The starting design is a 66-residue helical minibinder that rests its first and third helices against a largely helical patch of its target, a bacterial co-chaperone DjlA N-terminal domain-containing protein.

Target sequence: MADWKKVAKAALLSDGRIDTKEVEILKEYIFADGKVDKSELDFLAELKHGSTGSVRAFSELFLEAVKSHMLADGSISDTETKWLRKAIFADQTVDADEIALLKALKAGAKSTSPEFDALYAECVKE

Starting binder: SDEDLLDFIEPLLEELKKTKSPKEKIKLIYQILKLVEQLPGHKPPFAFIKILVEKLYIDILEQAED

Modelled complex:
């Protein structure tokens, strides 16, 4: 039995790309109630990895969704850090947007796990 | 059921992904749209799918005109 997310993913990636029109639809869906839950975040990660390229608007949406989810309960767990490594930092290349994300997470969280502190130290040399 | 409709829609979308002919794309997206129209539009995940497929249909028609 097909998951509605699988159907939505297939429709979004029918030509292998996510363009600005699709980003606007995703943005309304993902932020409709002002929260980003884990299943929505996993869905965005699957879209990111399944696309042949990301437009700038999608990259911005994805990182904002990550920030919103990770800061929602005030703490960043080891489990959330493992997800960050797999979804964002897997290719071992860290760009300015990803550094900004880590800085925002550290500044906004009330507590961070040892795994997050290690990831931060790996990526942010200052 | 709604889940049965999704089971029919997903393979057609995957087939659409492989389809290069504009005329064949139009036939296929029309089939998909007819199934998607049967989804309850008041439920948020199905409303989202309806919007996506409608956008895809319009994009395919526009590409075929070029």
């Amino acid at each position: 039995m097909a998951d509605w997310k699988k159907v939505a993913k297939a429709a979004l990636l029918s030509d292998g790309r996510i363009d600005t029109k699709e980003v606007e639809i995703l943005k309304e869906y993902i932020f409709a109630d002002g929260k980003v839950d884990k299943s929505e975040l996993d869905f965005l990660a699957e879209l990111k990895h399944g696309s042949t390229g990301s437009v700038r608007a999608f990259s911005e949406l994805f990182l904002e969704a990550v920030k919103s989810h990770m800061l929602a309960d005030g703490s960043i767990s080891d489990t959330e850090t493992k997800w960050l490594r797999k979804a964002i930092f897997a290719d071992q290349t860290v760009d300015a947007d990803e550094i900004a994300l880590l800085k925002a997470l550290k500044a906004g969280a009330k507590s961070t796990s040892p795994e997050f502190d290690a990831l931060y130290a790996e990526c942010v040399k200052e | 059921s709604d889940e049965d409709l999704l089971d029919f829609i997903e393979p057609l979308l995957e087939e659409l992904k492989k389809t290069k002919s504009p005329k064949e794309k139009i036939k296929l997206i029309y089939q998909i749209l007819k199934l998607v129209e049967q989804l309850p539009g008041h439920k948020p995940p199905f409303a989202f799918i309806k919007i996506l497929v409608e956008k895809l249909y319009i994009d395919i028609l526009e590409q075929a005109e070029d």

On the binder's first helix, Leu6 lies against target Trp4 and Val7, while Leu13 covers target Val7, Ala10 and Ala11. From the third helix, Phe48 reaches target Trp4, Ala8, Ile25, Tyr29 and Phe43, with binder Ile49 and Leu52 extending the hydrophobic contact. Farther along, binder Lys55 forms a salt bridge with target Glu22. Every structure here, and every gain, loss or neutral effect, is estimated by computation rather than measured. Mutations are always in the binder, and each mutant is made from and compared with the template, the best design so far.

What does Lys17Gln + Ile49Glu + Ile51Met + Lys55Arg do to the starting design? The mutant ranks worse and is set aside. It has no reliable pose, so its new contacts are unknown. Ile49Glu is a plausible culprit, since it puts a charge where isoleucine meets the nonpolar target residues Trp4, Val7 and Ala8, but the four effects cannot be separated.

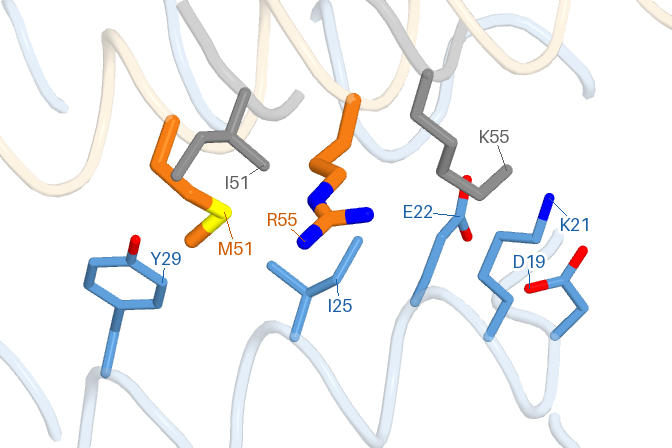
Lys55Arg and Ile51Met near target Lys21, Glu22 and Ile25, with old side chains in gray, new ones in orange and target residues in blue. In every panel, a dashed line is a polar contact in that particular model; the text follows the consensus of the predictions, so the two can differ.

How does Glu3Val + Leu6Ile + Phe48Ile + Ile49Met fare? Computed binding goes down, and the binder's placement is again uncertain. Positions 6, 48 and 49 all stay hydrophobic, which suggests that shape matters too. Losing the ring that spans target Trp4, Tyr29 and Phe43 may contribute.

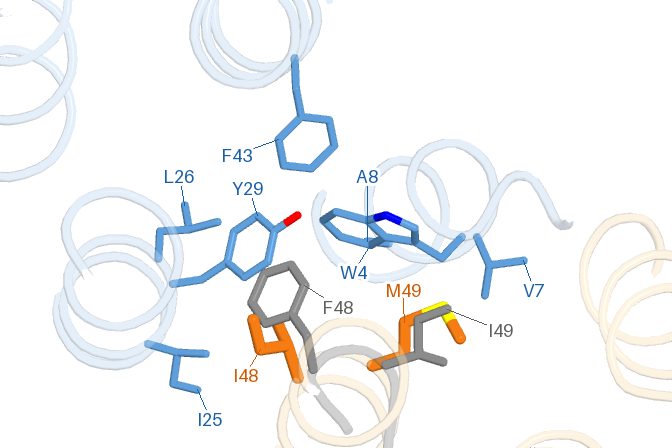
Phe48Ile and Ile49Met among target Trp4, Val7, Ala8, Tyr29 and Phe43.

What about Ile49Leu alone? It is predicted to bind more tightly and becomes the template. Leucine touches the same target residues as isoleucine, namely Trp4, Val7 and Ala8. Elsewhere, binder Lys55 gains a salt bridge to target Asp19, while binder Asp7 comes near the like-charged target Asp3. Moving the side chain's branch point may let the helix settle more comfortably.

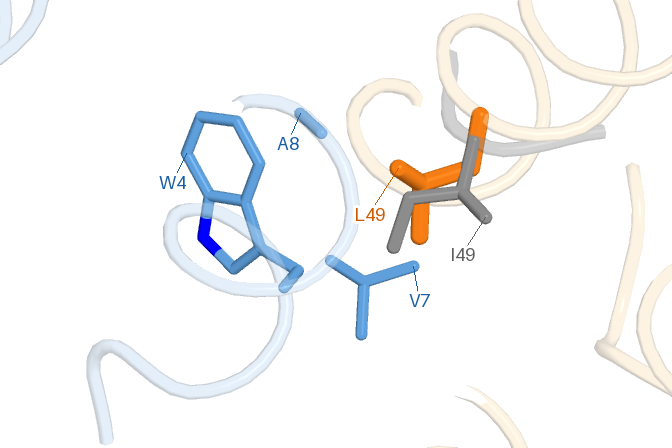
Ile49Leu beside target Trp4, Val7 and Ala8.

What follows from Ile51Arg? This mutant ranks better, and the arginine is carried forward. Isoleucine rests on target Ile25; arginine keeps that contact and adds a salt bridge to target Glu28. It probably suits this spot because its long nonpolar stem can cover a hydrophobic neighbor while its charged tip reaches an acid.

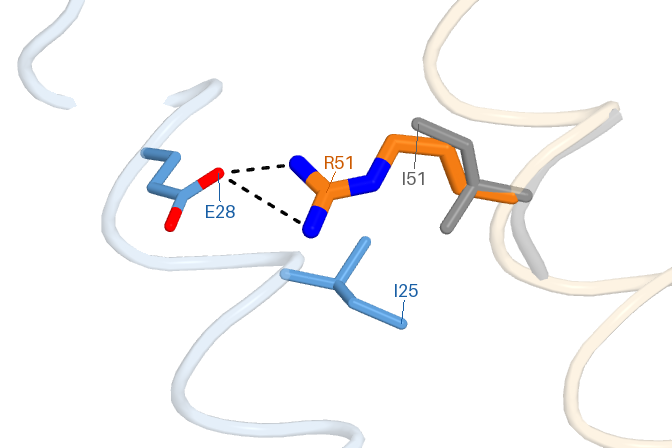
Ile51Arg with target Ile25 and Glu28.

How does Pro45Leu compare with this template? It is expected to be a weaker binder and is dropped. Leucine retains proline's contact with target Trp4 and also reaches target Tyr29, but binder Leu49 loses target Trp4 and Val7. The larger side chain seems to gain its contact at the expense of packing nearby.

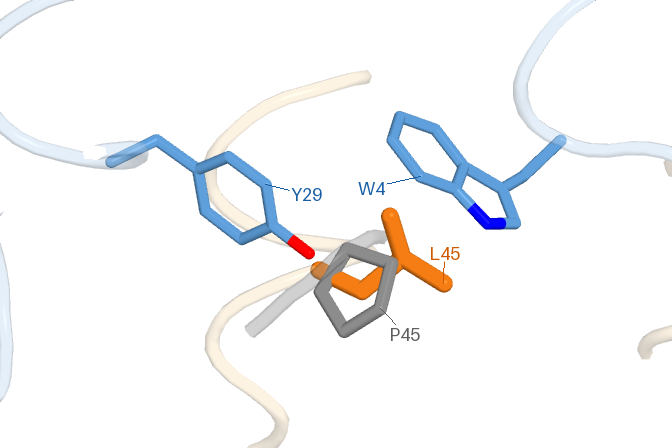
Pro45Leu next to target Trp4 and Tyr29.

What is the effect of Leu52Ile? The ranking is about the same, so the template stands. The side chain trades target Ala8 for Ala11 while keeping Leu12 and Ile25. Binder Phe46 picks up target Trp4 as binder Leu49 loses it, and binder Lys55 leaves target Ile25. These exchanges appear to cancel.

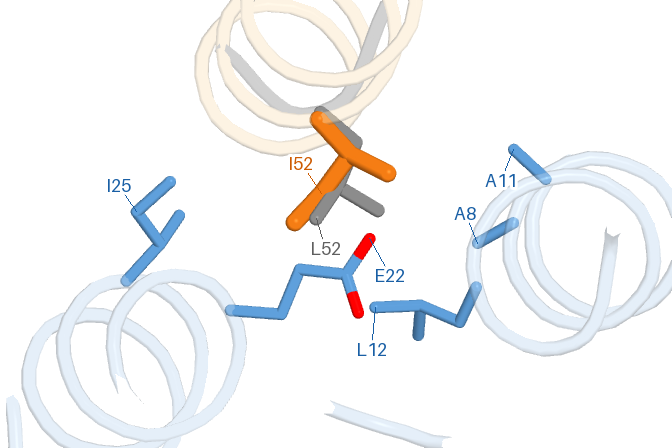
Leu52Ile among target Ala8, Ala11, Leu12 and Ile25.

And Ile60Val? Computed binding is essentially unchanged, and the mutation is not kept. Neither side chain has a lasting contact with the target, so trimming a carbon here probably leaves the interface alone.

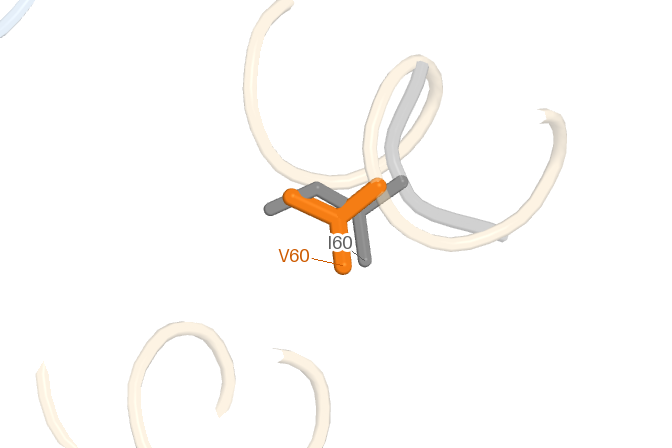
Ile60Val, with no target residue near enough to show.

Where does Glu3Leu + Leu13Phe + Lys17Glu + Phe46His land? It ranks worse than the template. Binder Phe13 covers target Val7, Ala10 and Ala11 just as leucine does, and position 3 still only grazes the start of the target chain. Position 17 loses target Ser14, and position 46 loses its slight touch on target Trp4. These losses, or a poorer fit of the ring, may outweigh a new salt bridge from binder Glu10 to target Lys6.

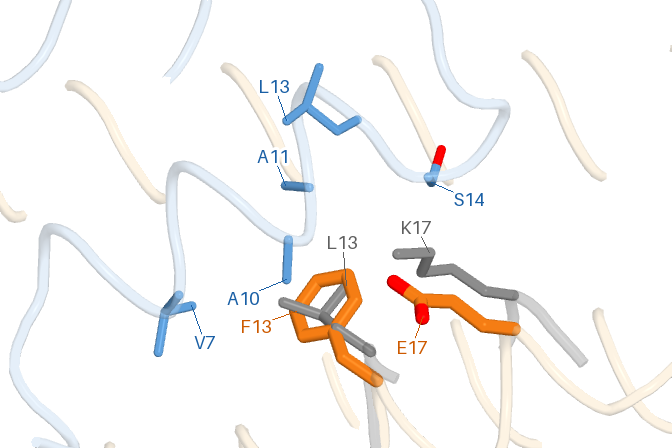
Leu13Phe and Lys17Glu facing target Val7, Ala10, Ala11 and Ser14.

What happens with Glu3Ile + Glu10Phe + Pro44Leu + Pro45Tyr? Computed binding goes down sharply, and no dependable pose emerges. In the template, binder Glu10 lies against target Lys6, binder Pro44 brushes target Tyr29, and binder Pro45 sits on target Trp4. Trouble from extra bulk at position 45 would agree with Pro45Leu, though replacing two prolines could also alter the start of the third helix.

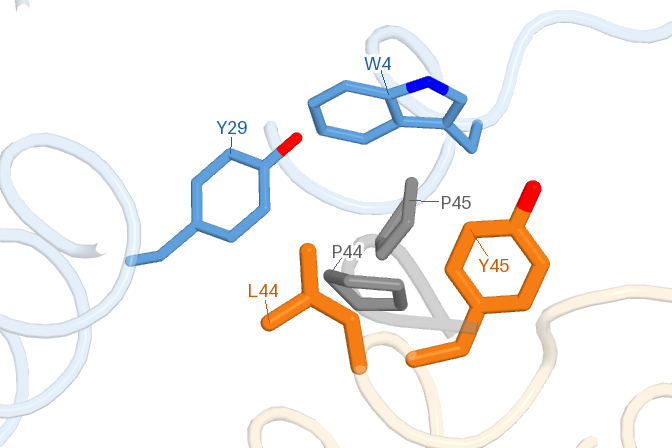
Pro45Tyr and Pro44Leu laid onto the template's pose, near target Trp4 and Tyr29.

Does Ile9Met change the ranking? It is predicted to be tolerated, with no clear gain, and the template stays. Methionine turns a glancing touch on target Val7 into fuller packing, but binder Leu49 loses target Trp4, which may offset the benefit.

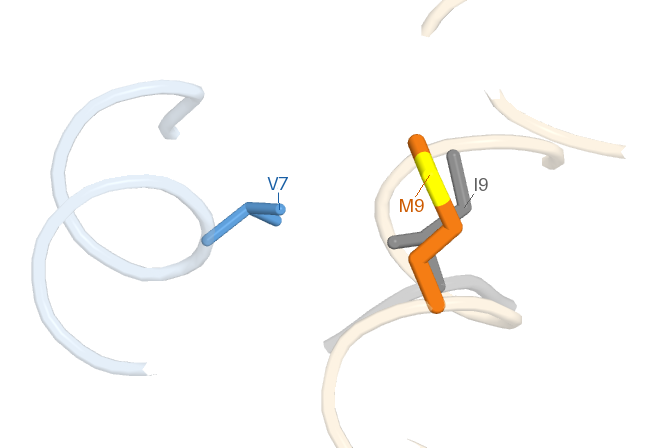
Ile9Met beside target Val7.

How does Asp7Pro + Ile9Met + Lys17Arg + Leu52Ile fare? The combination is expected to be a stronger binder, and all four mutations enter the template. Binder Met9 settles on target Val7, binder Ile52 shifts from target Ala8 to Ala11, and binder Leu56 also gains that alanine. Binder Pro7 skims target Asp3, where the former aspartate may have been mildly repelled. Against this, position 17 loosens on target Ser14, binder Leu49 loses target Trp4, and binder Glu10 nears the like charge of target Asp3. Ile9Met and Leu52Ile are each neutral alone, so the gain presumably comes from the other two mutations or from their joint action.

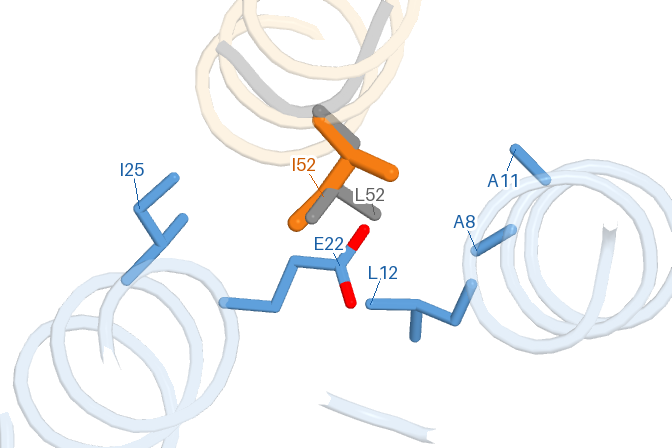
Leu52Ile in the combined mutant, with target Ala8, Ala11, Leu12 and Ile25.

What does Pro11Ser + His42Tyr + Ile58Asp + Asp66Gln do? It is predicted to be advantageous and becomes the template. None of these positions holds a steady contact with the target before or after, so direct contacts do not explain the result. Binder Glu10 no longer sits near target Asp3, and removing a proline from within the first helix may help, but both explanations are tentative.

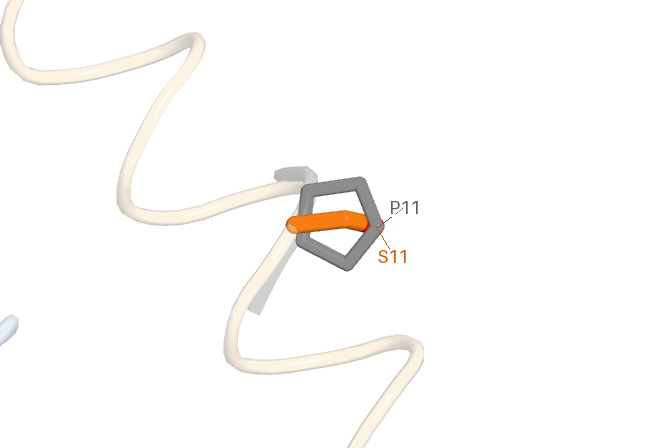
Pro11Ser, with no target residue within drawing range.

What comes of Leu6Ala + Glu10Asp + Phe48Lys + Leu49Lys? The mutant ranks far worse and cannot be placed with confidence. Alanine cuts back the side chain that covers target Asp3, Trp4 and Val7, while lysines replace two central hydrophobic residues. Burying charges on a nonpolar surface is costly and probably accounts for part of the fall.

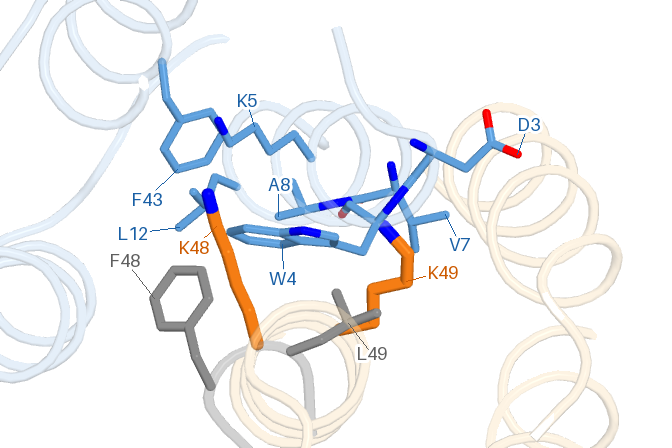
Phe48Lys and Leu49Lys laid onto the template's pose, near target Trp4, Val7, Ala8 and Phe43.

How much difference does Phe48Tyr make? It is predicted to bind more weakly, so phenylalanine stays. In the template, the ring contacts target Trp4, Ile25, Leu26, Tyr29 and Phe43. Tyrosine keeps target Ile25 and Tyr29 and hydrogen-bonds to the backbone of target Glu28, but gives up the others; binder Ile52 also loses target Ala11. The hydroxyl apparently draws the ring away from its hydrophobic pocket, a cost the hydrogen bond does not repay.

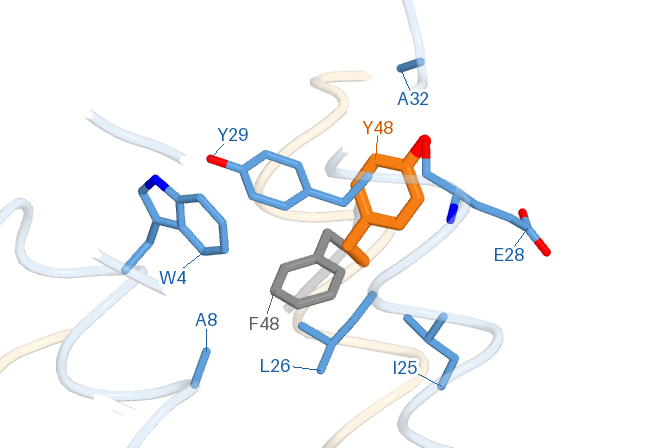
Phe48Tyr among target Trp4, Ile25, Leu26, Glu28 and Tyr29.

What about Arg17Trp + Phe48Val + Leu49Tyr + Leu56Ala? This set is predicted to be severely damaging, and it leaves no trustworthy pose. Valine is probably too small for the phenylalanine pocket, tyrosine may crowd target Val7 and Ala8, and alanine may fall short of target Ala11 and Ser14. No single mutation can be assigned the blame.

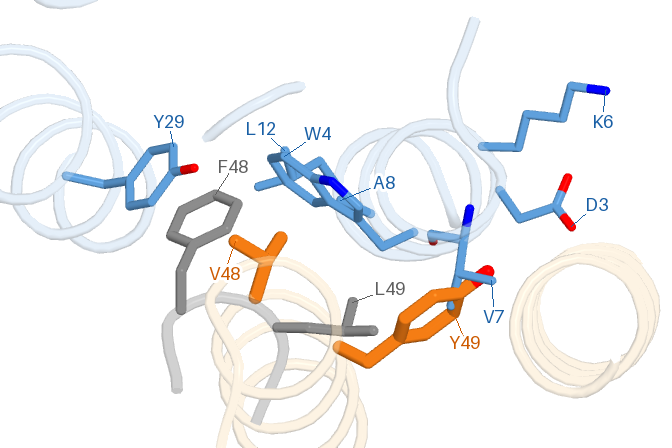
Phe48Val and Leu49Tyr laid onto the template's pose, near target Trp4, Val7, Ala8 and Tyr29.

How does Glu10Lys + Glu14Asp + Leu16Met + Ile52Val compare? It ranks about level with the template and is not adopted. Binder Lys10 still lies against target Lys6 and adds target Ala10, which position 14 stops brushing. Binder Met16 only grazes target Ser14, as leucine does, and binder Val52 keeps target Ala11 and Leu12 but loses Ile25. The neutral result suggests that an acid at position 10 is not essential.

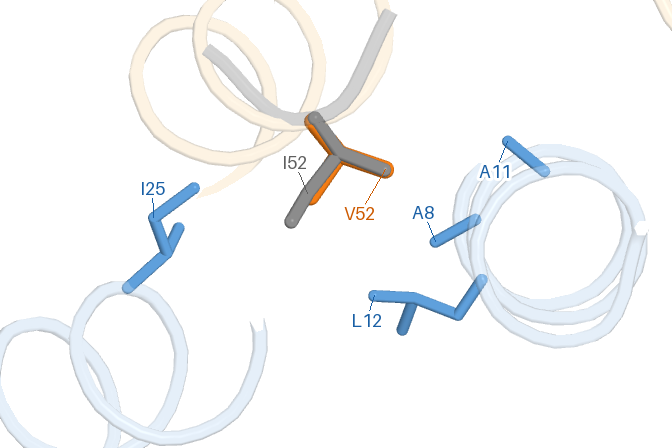
Ile52Val with target Ala8, Ala11, Leu12 and Ile25.

What is the effect of Leu6Phe? Computed binding holds roughly steady, and leucine is retained. Both side chains cover target Asp3, Trp4 and Val7, so this site seems to have room for a ring without rewarding it.

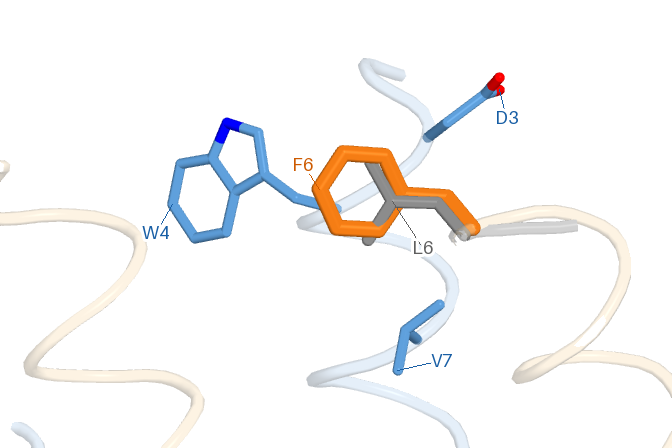
Leu6Phe against target Asp3, Trp4 and Val7.

The best design overall carries Asp7Pro + Ile9Met + Pro11Ser + Lys17Arg + His42Tyr + Ile49Leu + Ile51Arg + Leu52Ile + Ile58Asp + Asp66Gln. It ranks far better than the start, and its interface is predicted with confidence.

Final binder: SDEDLLPFMESLLEELRKTKSPKEKIKLIYQILKLVEQLPGYKPPFAFLKRIVEKLYDDILEQAEQ

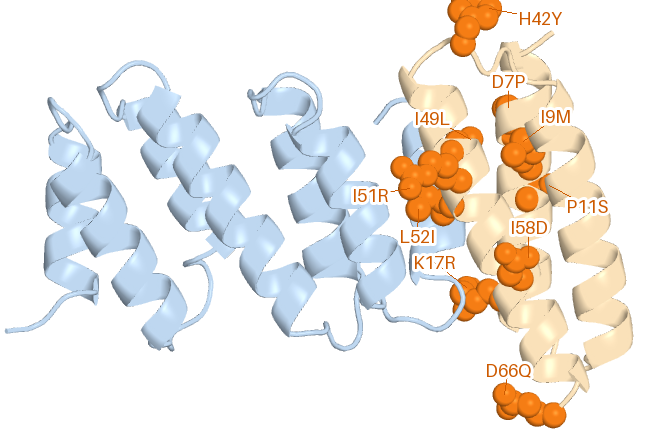
The whole final complex, with the target in pale blue, the binder in pale orange and side chains that differ from the start as orange spheres.

Against this target, the predictions favor a hydrophobic center built on binder Phe48, seated among target Trp4, Ile25, Leu26, Tyr29 and Phe43. Beside it, they prefer leucine to isoleucine at position 49, over target Val7 and Ala8, and accept either at position 52, over target Leu12 and Ile25. Binder Pro45 and Phe46 cover target Trp4, while nonpolar side chains at binder positions 6, 9, 13 and 56 follow the target surface from Trp4 to Ser14. At the acidic rim, the predictions favor long, positively charged side chains: binder Arg51 for target Glu28, and binder Lys55 for target Asp19 and Glu22.

They disfavor tyrosine at position 48 and leucine in place of binder Pro45, both of which add a contact while disturbing others. On the less direct evidence of combined mutations, they also argue against shrinking the side chain at 48, placing a bulky ring at 49, or introducing a charge at either position.